The target is the copper chaperone PCu(A)C from Lautropia.

Target sequence: MKKSTVLSMAALLAAPALLISGQAGAAETATHTKLTNCVIQEVVSGKDMTGAFAHFHHTGAPVKLVRAEVPGVSARVELHEMVMQNGVMEMGPLKDLTLKEGERVFKKGGDHVMLFDVANKPKVGSKHTMTVFFDDGTQASCEAVVKSVKDVMKDAGIKHDGHGAQQAR

Starting minibinder: SEEDFSERLVESVKRRLDDGAYDELLERHPGLLFEFLEDKLEAAMEDDGGRPRVEITPEILREFIRSLEQ

Backbone model:
Amino acid sequence: MKKSTVLSMAALLAAPALLISGQAGAAETATHTKLTNCVIQEVVSGKDMTGAFAHFHHTGAPVKLVRAEVPGVSARVELHEMVMQNGVMEMGPLKDLTLKEGERVFKKGGDHVMLFDVANKPKVGSKHTMTVFFDDGTQASCEAVVKSVKDVMKDAGIKHDGHGAQQAR
Amino acid sequence: SEEDFSERLVESVKRRLDDGAYDELLERHPGLLFEFLEDKLEAAMEDDGGRPRVEITPEILREFIRSLEQ
């Protein structure tokens, strides 16, 4: 009744192999996304939804966008796109979820974060954390400032009235 | 960037209508037109999973004109 004189050498060999698995994680942890220019559009009177926007700056291997959160503003948050072609405007779930290395811009009239069921309508100038989650299990956060519809449209290059933009691009 | 979204919107509508009757209106109020159309999309956005769309027709533009008169 004794297996205590066992060749414990096998246990020692297993330990080194487990340590090596962490090296693949180092390459994955080199993946990084930073959010800048984070904005929430003020909820217009009589509505209960709005958009949020950001610039994504991604380094490393491509990742996929999964979802976003804006605590204290909305519990139902979706990644959407707006497209316009041949006199038809359309809005719906974002089709291109891939972040490649470089910059990707969410802006009014394009890709955006849609906030539904906004019960506590945020004030212009207030700030709220926005977090975006990726398929590699990482996340990025920013402080989003609430802006008026007019300022959001201006930031996106959408002219409110054409008078001052008589001189086009 | 390729070009201003409001410019793309106005040009798309002009091509679709092909009558010139609304050209000055479209160029004068591109931001208000955008907001009006976005309001249509948001109103059509019921629950999850939809891709609402709005076709810009003379009827829609007449409705937009009426919204400006209030």

All structures and binding effects here are a computer model's plausible estimates, not measurements.

## Candidate 1: S12A, P30S

Binder S12 lay against target M84 and hydrogen-bonded to the target's G87 backbone, while binder P30 rested on target K159. With S12A and P30S, predicted binding was essentially unchanged, and the starting design remained the current lead. Both replacements only grazed those partners, suggesting that neither contact was essential here.

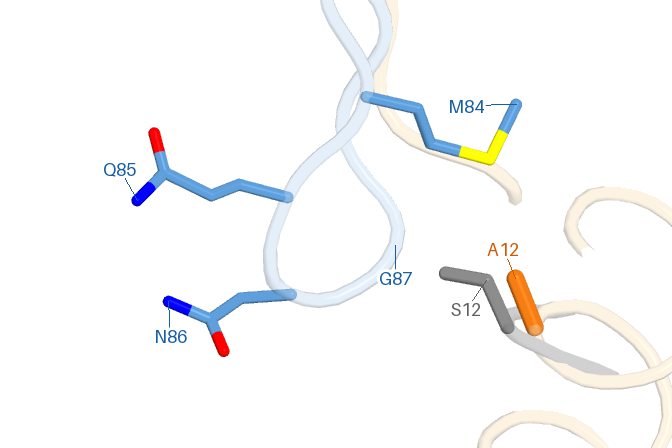
S12A near target M84 and G87, with the old side chain gray, the new one orange and target residues blue. Only one of the repeated predictions is pictured each time, with dashes for its possible hydrogen bonds; a bond that most other predictions lack is treated as absent in the text.

## Candidate 2: R8Q, S12A, M45L

S12A returned alongside R8Q, at a residue brushing target M84, and M45L, at one nestled against target H80, M91 and F116. The candidate was predicted to bind about as well and was not kept. Binder Q8 and A12 made no lasting contact. L45 lost target F116 but held the other two, so leucine apparently supplied enough hydrophobic surface.

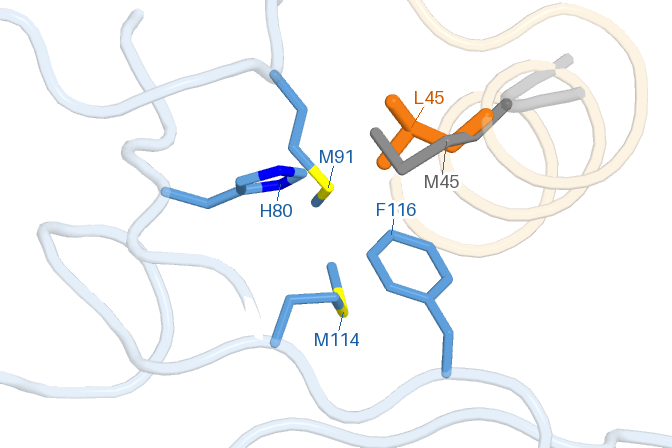
M45L beside target H80, M91 and F116.

## Candidate 3: F5M, L61M

F5M replaced a ring lying on target M84 and G109, and L61M changed a residue outside the interface. This pair was predicted to bind better and became the current lead. Binder M5 additionally reached target M82 and V83, and binder R8 gained a hydrogen bond to the target's M84 backbone, although S6 and S12 each lost a contact. Flexible methionine may fit this nonpolar patch better than a rigid ring, but neither mutation was tested alone.

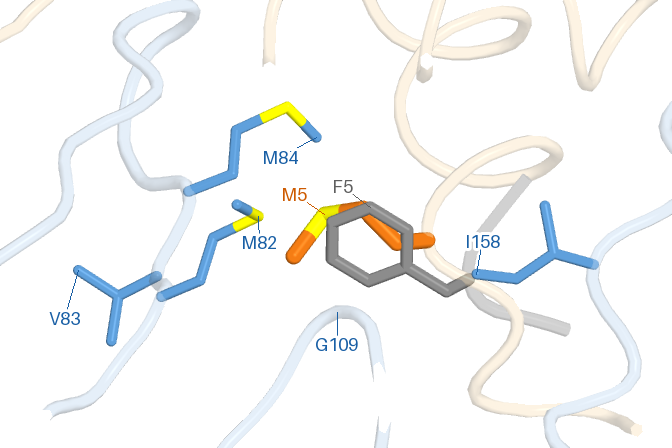
F5M among target M82, V83, M84 and G109.

## Candidate 4: Y22L, R53S

Y22L lay away from the target, while R53S shortened a strand residue touching target V88 and E90. Predicted binding held level, so the lead stayed. Binder S53 retained only target E90, implying that arginine's reach and charge added little.

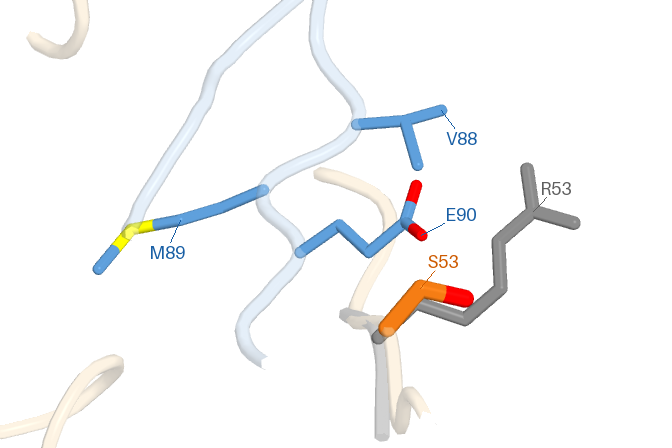
R53S opposite target V88 and E90.

## Candidate 5: R8K, L37Q, M45A

R8K altered the hydrogen-bond donor to target M84, L37Q a leucine against target M89, and M45A the methionine against target H80, M91 and F116. The candidate was predicted to bind far worse and was dropped. It could not be placed reliably on the target. Stripping two hydrophobic contacts from the binder's third helix is a plausible, unproven cause.

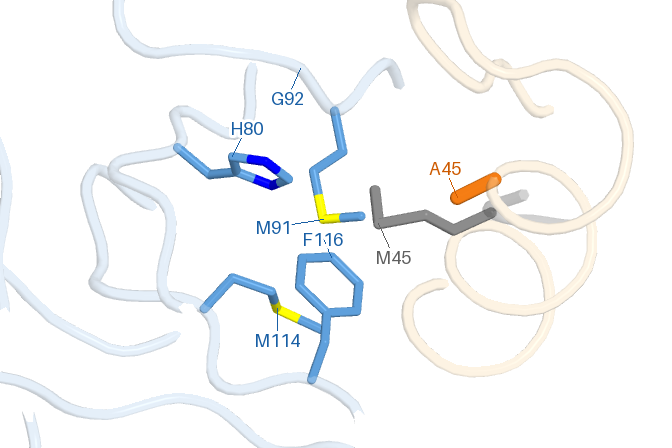
M45A near target H80, M91 and F116.

## Candidate 6: P30S, F34L

P30S changed a proline now only skimming target K159. F34L replaced a ring surrounded by target M82, M89, K108, G109, M153 and I158. Predicted to bind worse, the pair was discarded. The binder shifted, S30 made only glancing contacts, and L34 kept just target K108 and M153. As P30S had been tolerated earlier, the likelier explanation is that leucine underfilled the site.

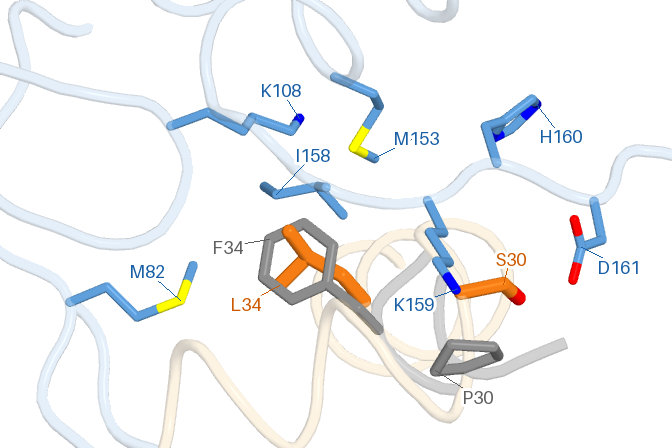
F34L and P30S near target M82, K108, M153, I158 and K159.

## Candidate 7: D4I, R51D

D4I changed a residue grazing target G157 and I158. R51D reversed the charge of a loop arginine that formed salt bridges with target E81 and E90 and hydrogen-bonded to the target's P93 backbone. The result was predicted to bind worse and was set aside. Binder I4 settled against target G157, but D51 lost every contact, probably because it was short and repelled by the glutamates.

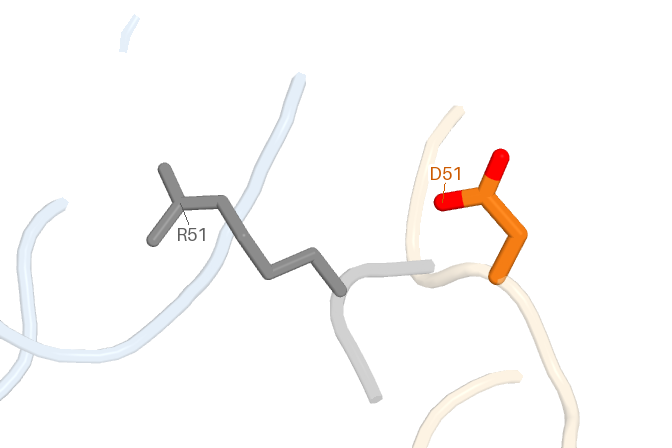
R51D, with the old binder laid onto the new pose and no target residue near enough to draw.

## Candidate 8: L9A, R16E, F34L

F34L was joined by L9A, at a leucine against target M84 and M89, and R16E, at an arginine bonded to the target's N86 backbone. This combination was predicted to bind far worse, leaving the lead unchanged. Binder A9 and E16 lost touch with the target, and L34 again kept only two partners. Losses at three sites probably added up.

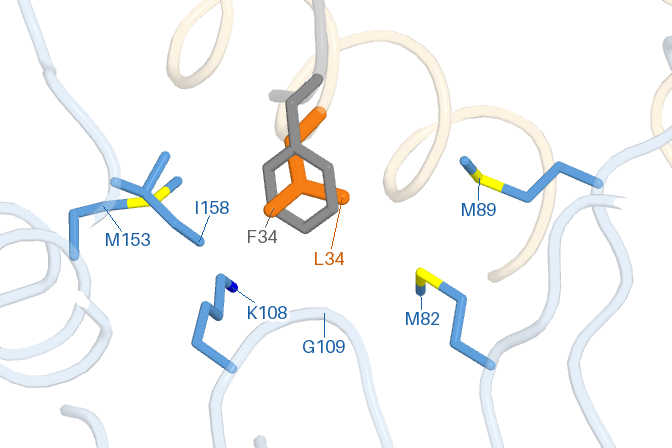
F34L amid target M82, M89, K108, M153 and I158.

## Candidate 9: E42A, R53L

E42A removed a glutamate that paired with target K47 and touched target M49. R53L revisited the position over target V88 and E90. No clear change in binding was predicted, and neither mutation was kept. Binder L53 preserved both contacts, while A42 gave up the salt bridge. That bridge may be dispensable because binder D39 also paired with target K47.

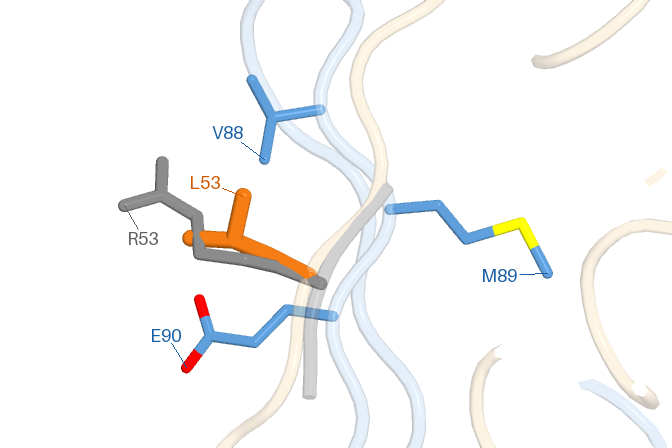
R53L facing target V88 and E90.

## Candidate 10: E2N, L26A, R53S

E2N and L26A changed residues with no lasting target contact, and R53S again trimmed the arginine over target V88 and E90. The trio was predicted to bind better and became the current lead. Binder S53 touched only target E90, but elsewhere binder M5 gained target M89, R16 nestled against target N86, and R28 formed a backbone hydrogen bond with target G162. Since R53S had been neutral alongside Y22L, the other mutations may have helped indirectly, though the contacts do not show how.

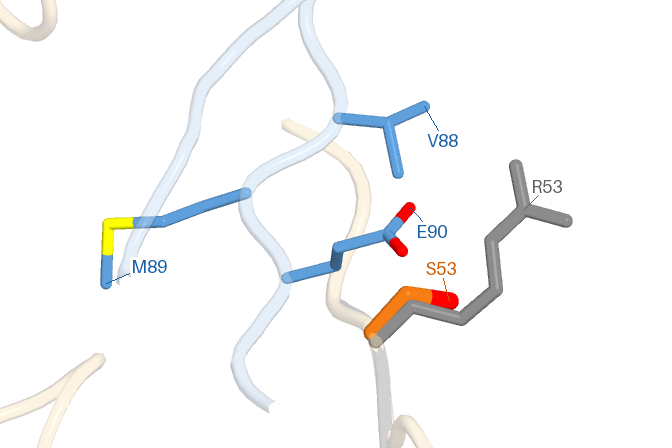
R53S beside target V88, M89 and E90.

## Candidate 11: E3L, L32K

E3L and L32K changed residues that merely brushed target K107 and H160, respectively. Binding was predicted to be much the same, so the lead stood. Binder L3 made no lasting contact, K32 leaned on target H160, and R8 lost its hydrogen bond. These contacts seemed to carry little net weight.

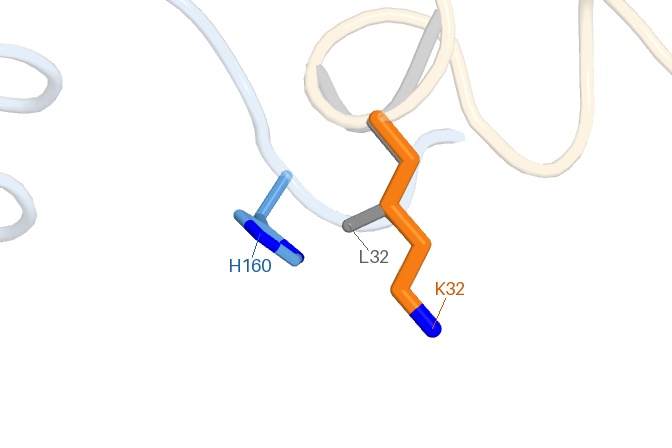
L32K next to target H160.

## Candidate 12: L9A, P30N

L9A shortened the leucine against target M84 and M89, while P30N replaced a proline that now rested on target K159, D161 and G162. The pair was predicted to bind far worse and was dropped. Binder A9 lost both partners, N30 kept only target K159, and M5 slipped off target M82, V83 and M84. The first helix apparently loosened its hold.

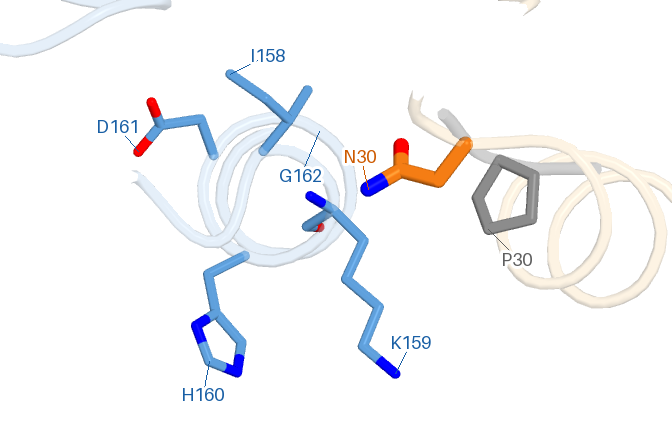
P30N along target K159, D161 and G162.

## Candidate 13: D4T, R8Q, P30S

D4T changed a contact with target G157, R8Q the donor to target M84, and P30S the proline on the target's K159–G162 loop. Predicted to bind far worse, this candidate was not kept. Binder T4 and Q8 lost contact, S30 only skimmed the loop, and M5 lost the same three partners. R8Q and P30S had each been tolerated in the starting design, so their cost may depend on the lead's added contacts or on the combination.

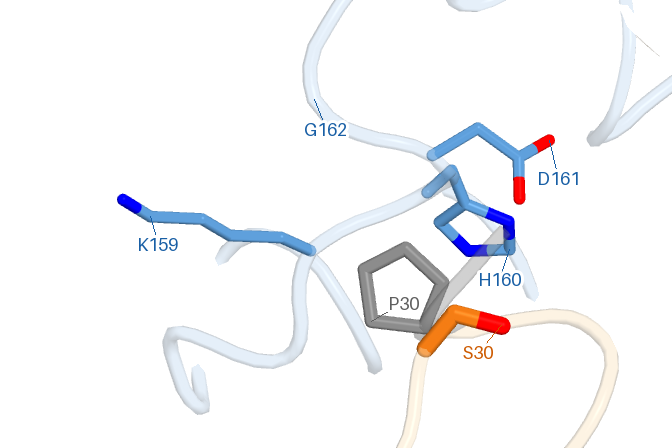
P30S near target K159, H160 and D161.

## Candidate 14: L9P, L41F

L9P put proline at the helical position facing target M84 and M89. L41F enlarged a leucine lying along target M89, E90 and M91. The candidate was predicted to bind far worse and was discarded. The binder moved, and although F41 added target M82, P9 lost contact and M5 lost three partners. Proline lacks a backbone NH and probably disrupted the first helix, obscuring any effect of F41.

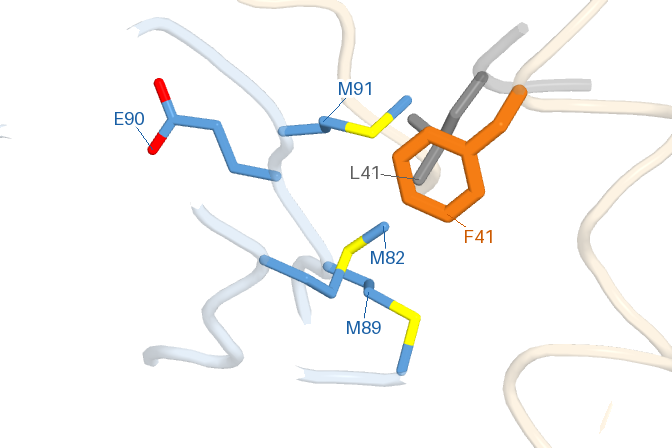
L41F against target M82, M89, E90 and M91.

## Candidate 15: R16K, P30N

R16K kept the charge of an arginine that touched target N86 and G87 and bonded to the former's backbone. P30N again replaced the proline on the target loop. Together they were predicted to bind far worse, and the lead remained. The binder shifted, K16 lost contact, N30 only brushed target K159, and M5 again lost partners. Arginine's branched hydrogen-bonding tip, proline's rigidity or both may have been missed.

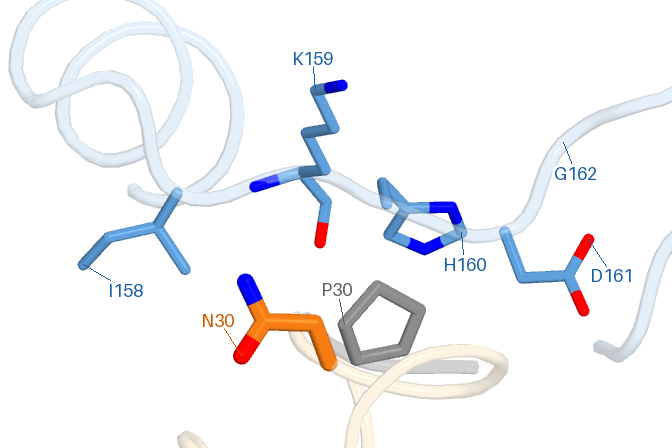
P30N beside target I158, K159 and D161.

## Candidate 16: E7D, F34K, R51I

E7D shortened a residue grazing target K159. F34K replaced the ring among target M82, K108, G109 and I158, and R51I removed the arginine bridging target E81 and E90. The trio was predicted to bind far worse and was dropped. No dependable binding arrangement emerged. Placing a positive charge beside target K108 while removing two salt bridges could explain this.

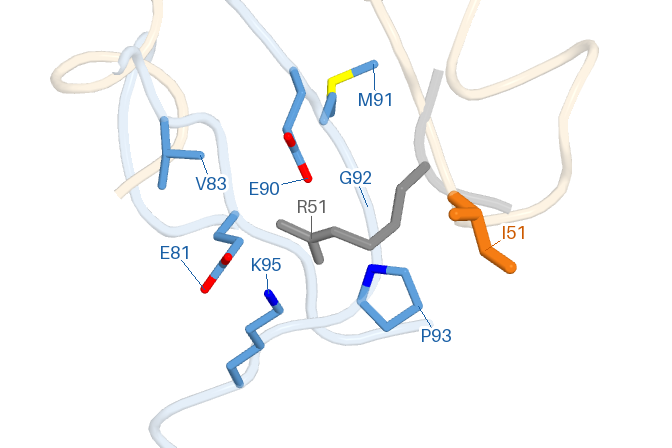
R51I laid onto the lead's pose, near target E81, E90 and P93.

## Candidate 17: L9M, S12H

L9M swapped the leucine on target M84 and M89, and S12H enlarged a serine now only brushing target M84 and G87. The pair was predicted to bind worse and was set aside. Binder H12 pressed against both neighbors, but M9 only grazed target M84, and R16 lost its contacts. Histidine may have crowded this loop, or methionine fitted less snugly than leucine.

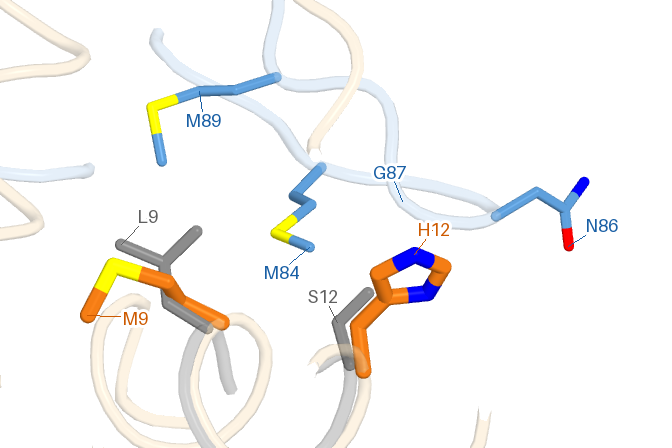
S12H and L9M near target M84, N86, G87 and M89.

## Candidate 18: M5A, L41I, R51Q

M5A truncated the methionine spanning target M82, V83, M84, M89 and G109. L41I reshaped the leucine along target M89–M91, and R51Q neutralized the arginine between target E81 and E90. The candidate was predicted to bind worse, so the lead stayed. Binder A5 kept only target G109, I41 lost target E90, and Q51 formed no salt bridges. Reduced packing and lost charge pairing probably both contributed.

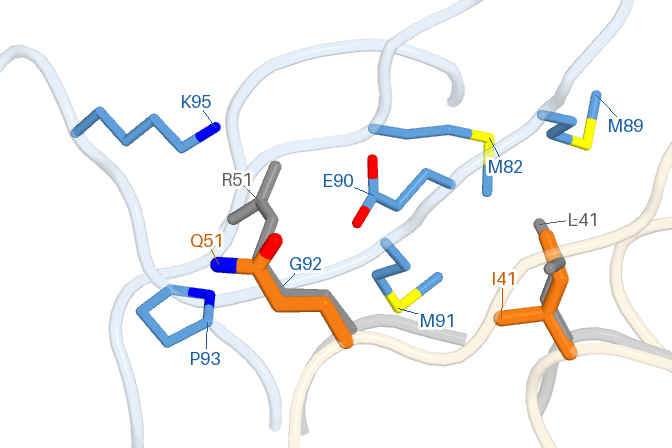
R51Q and L41I near target M89, E90, M91 and P93.

## What the predictions favor

Candidate 10 was the best design overall. Carrying E2N, F5M, L26A, R53S and L61M, it was predicted to bind far better than the start, with a confidently modelled interface.

Final sequence: SNEDMSERLVESVKRRLDDGAYDELAERHPGLLFEFLEDKLEAAMEDDGGRPSVEITPEIMREFIRSLEQ

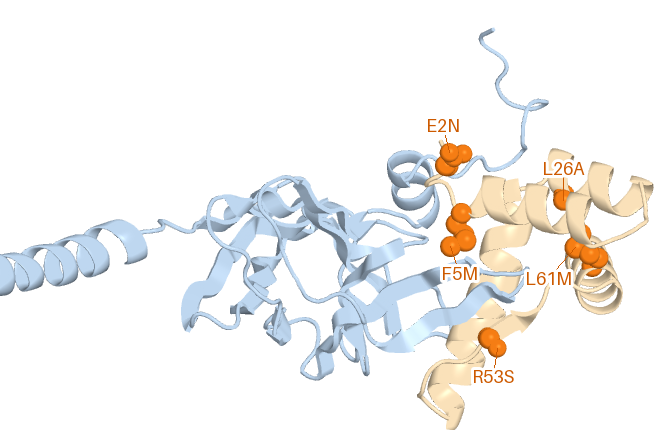
The final complex, with the target pale blue, the binder pale orange and side chains that differ from the start as orange spheres.

Because mutations came in groups, preferences at single positions are inferences. The predictions favor covering the target's M82, M84, M89 and M91 with hydrophobic binder residues: flexible methionine at 5, leucine at 9, 37 and 41, an aromatic ring at 34, and methionine or leucine at 45.

Around that core, they favor binder R51 pairing with target E81 and E90, R16 bonding to the target's N86 backbone, and, in the final design, P30 against the target's K159–G162 loop. Binder E38 and D39 complement target K108 and K47, while binder P52, V54 and I56 form backbone hydrogen bonds along target G87–M91. Binder positions 32, 42 and 53 appear more forgiving.

The predictions argue against shrinking the core side chains to alanine, making them polar, putting proline inside the first helix, or removing the positive charge at binder position 51.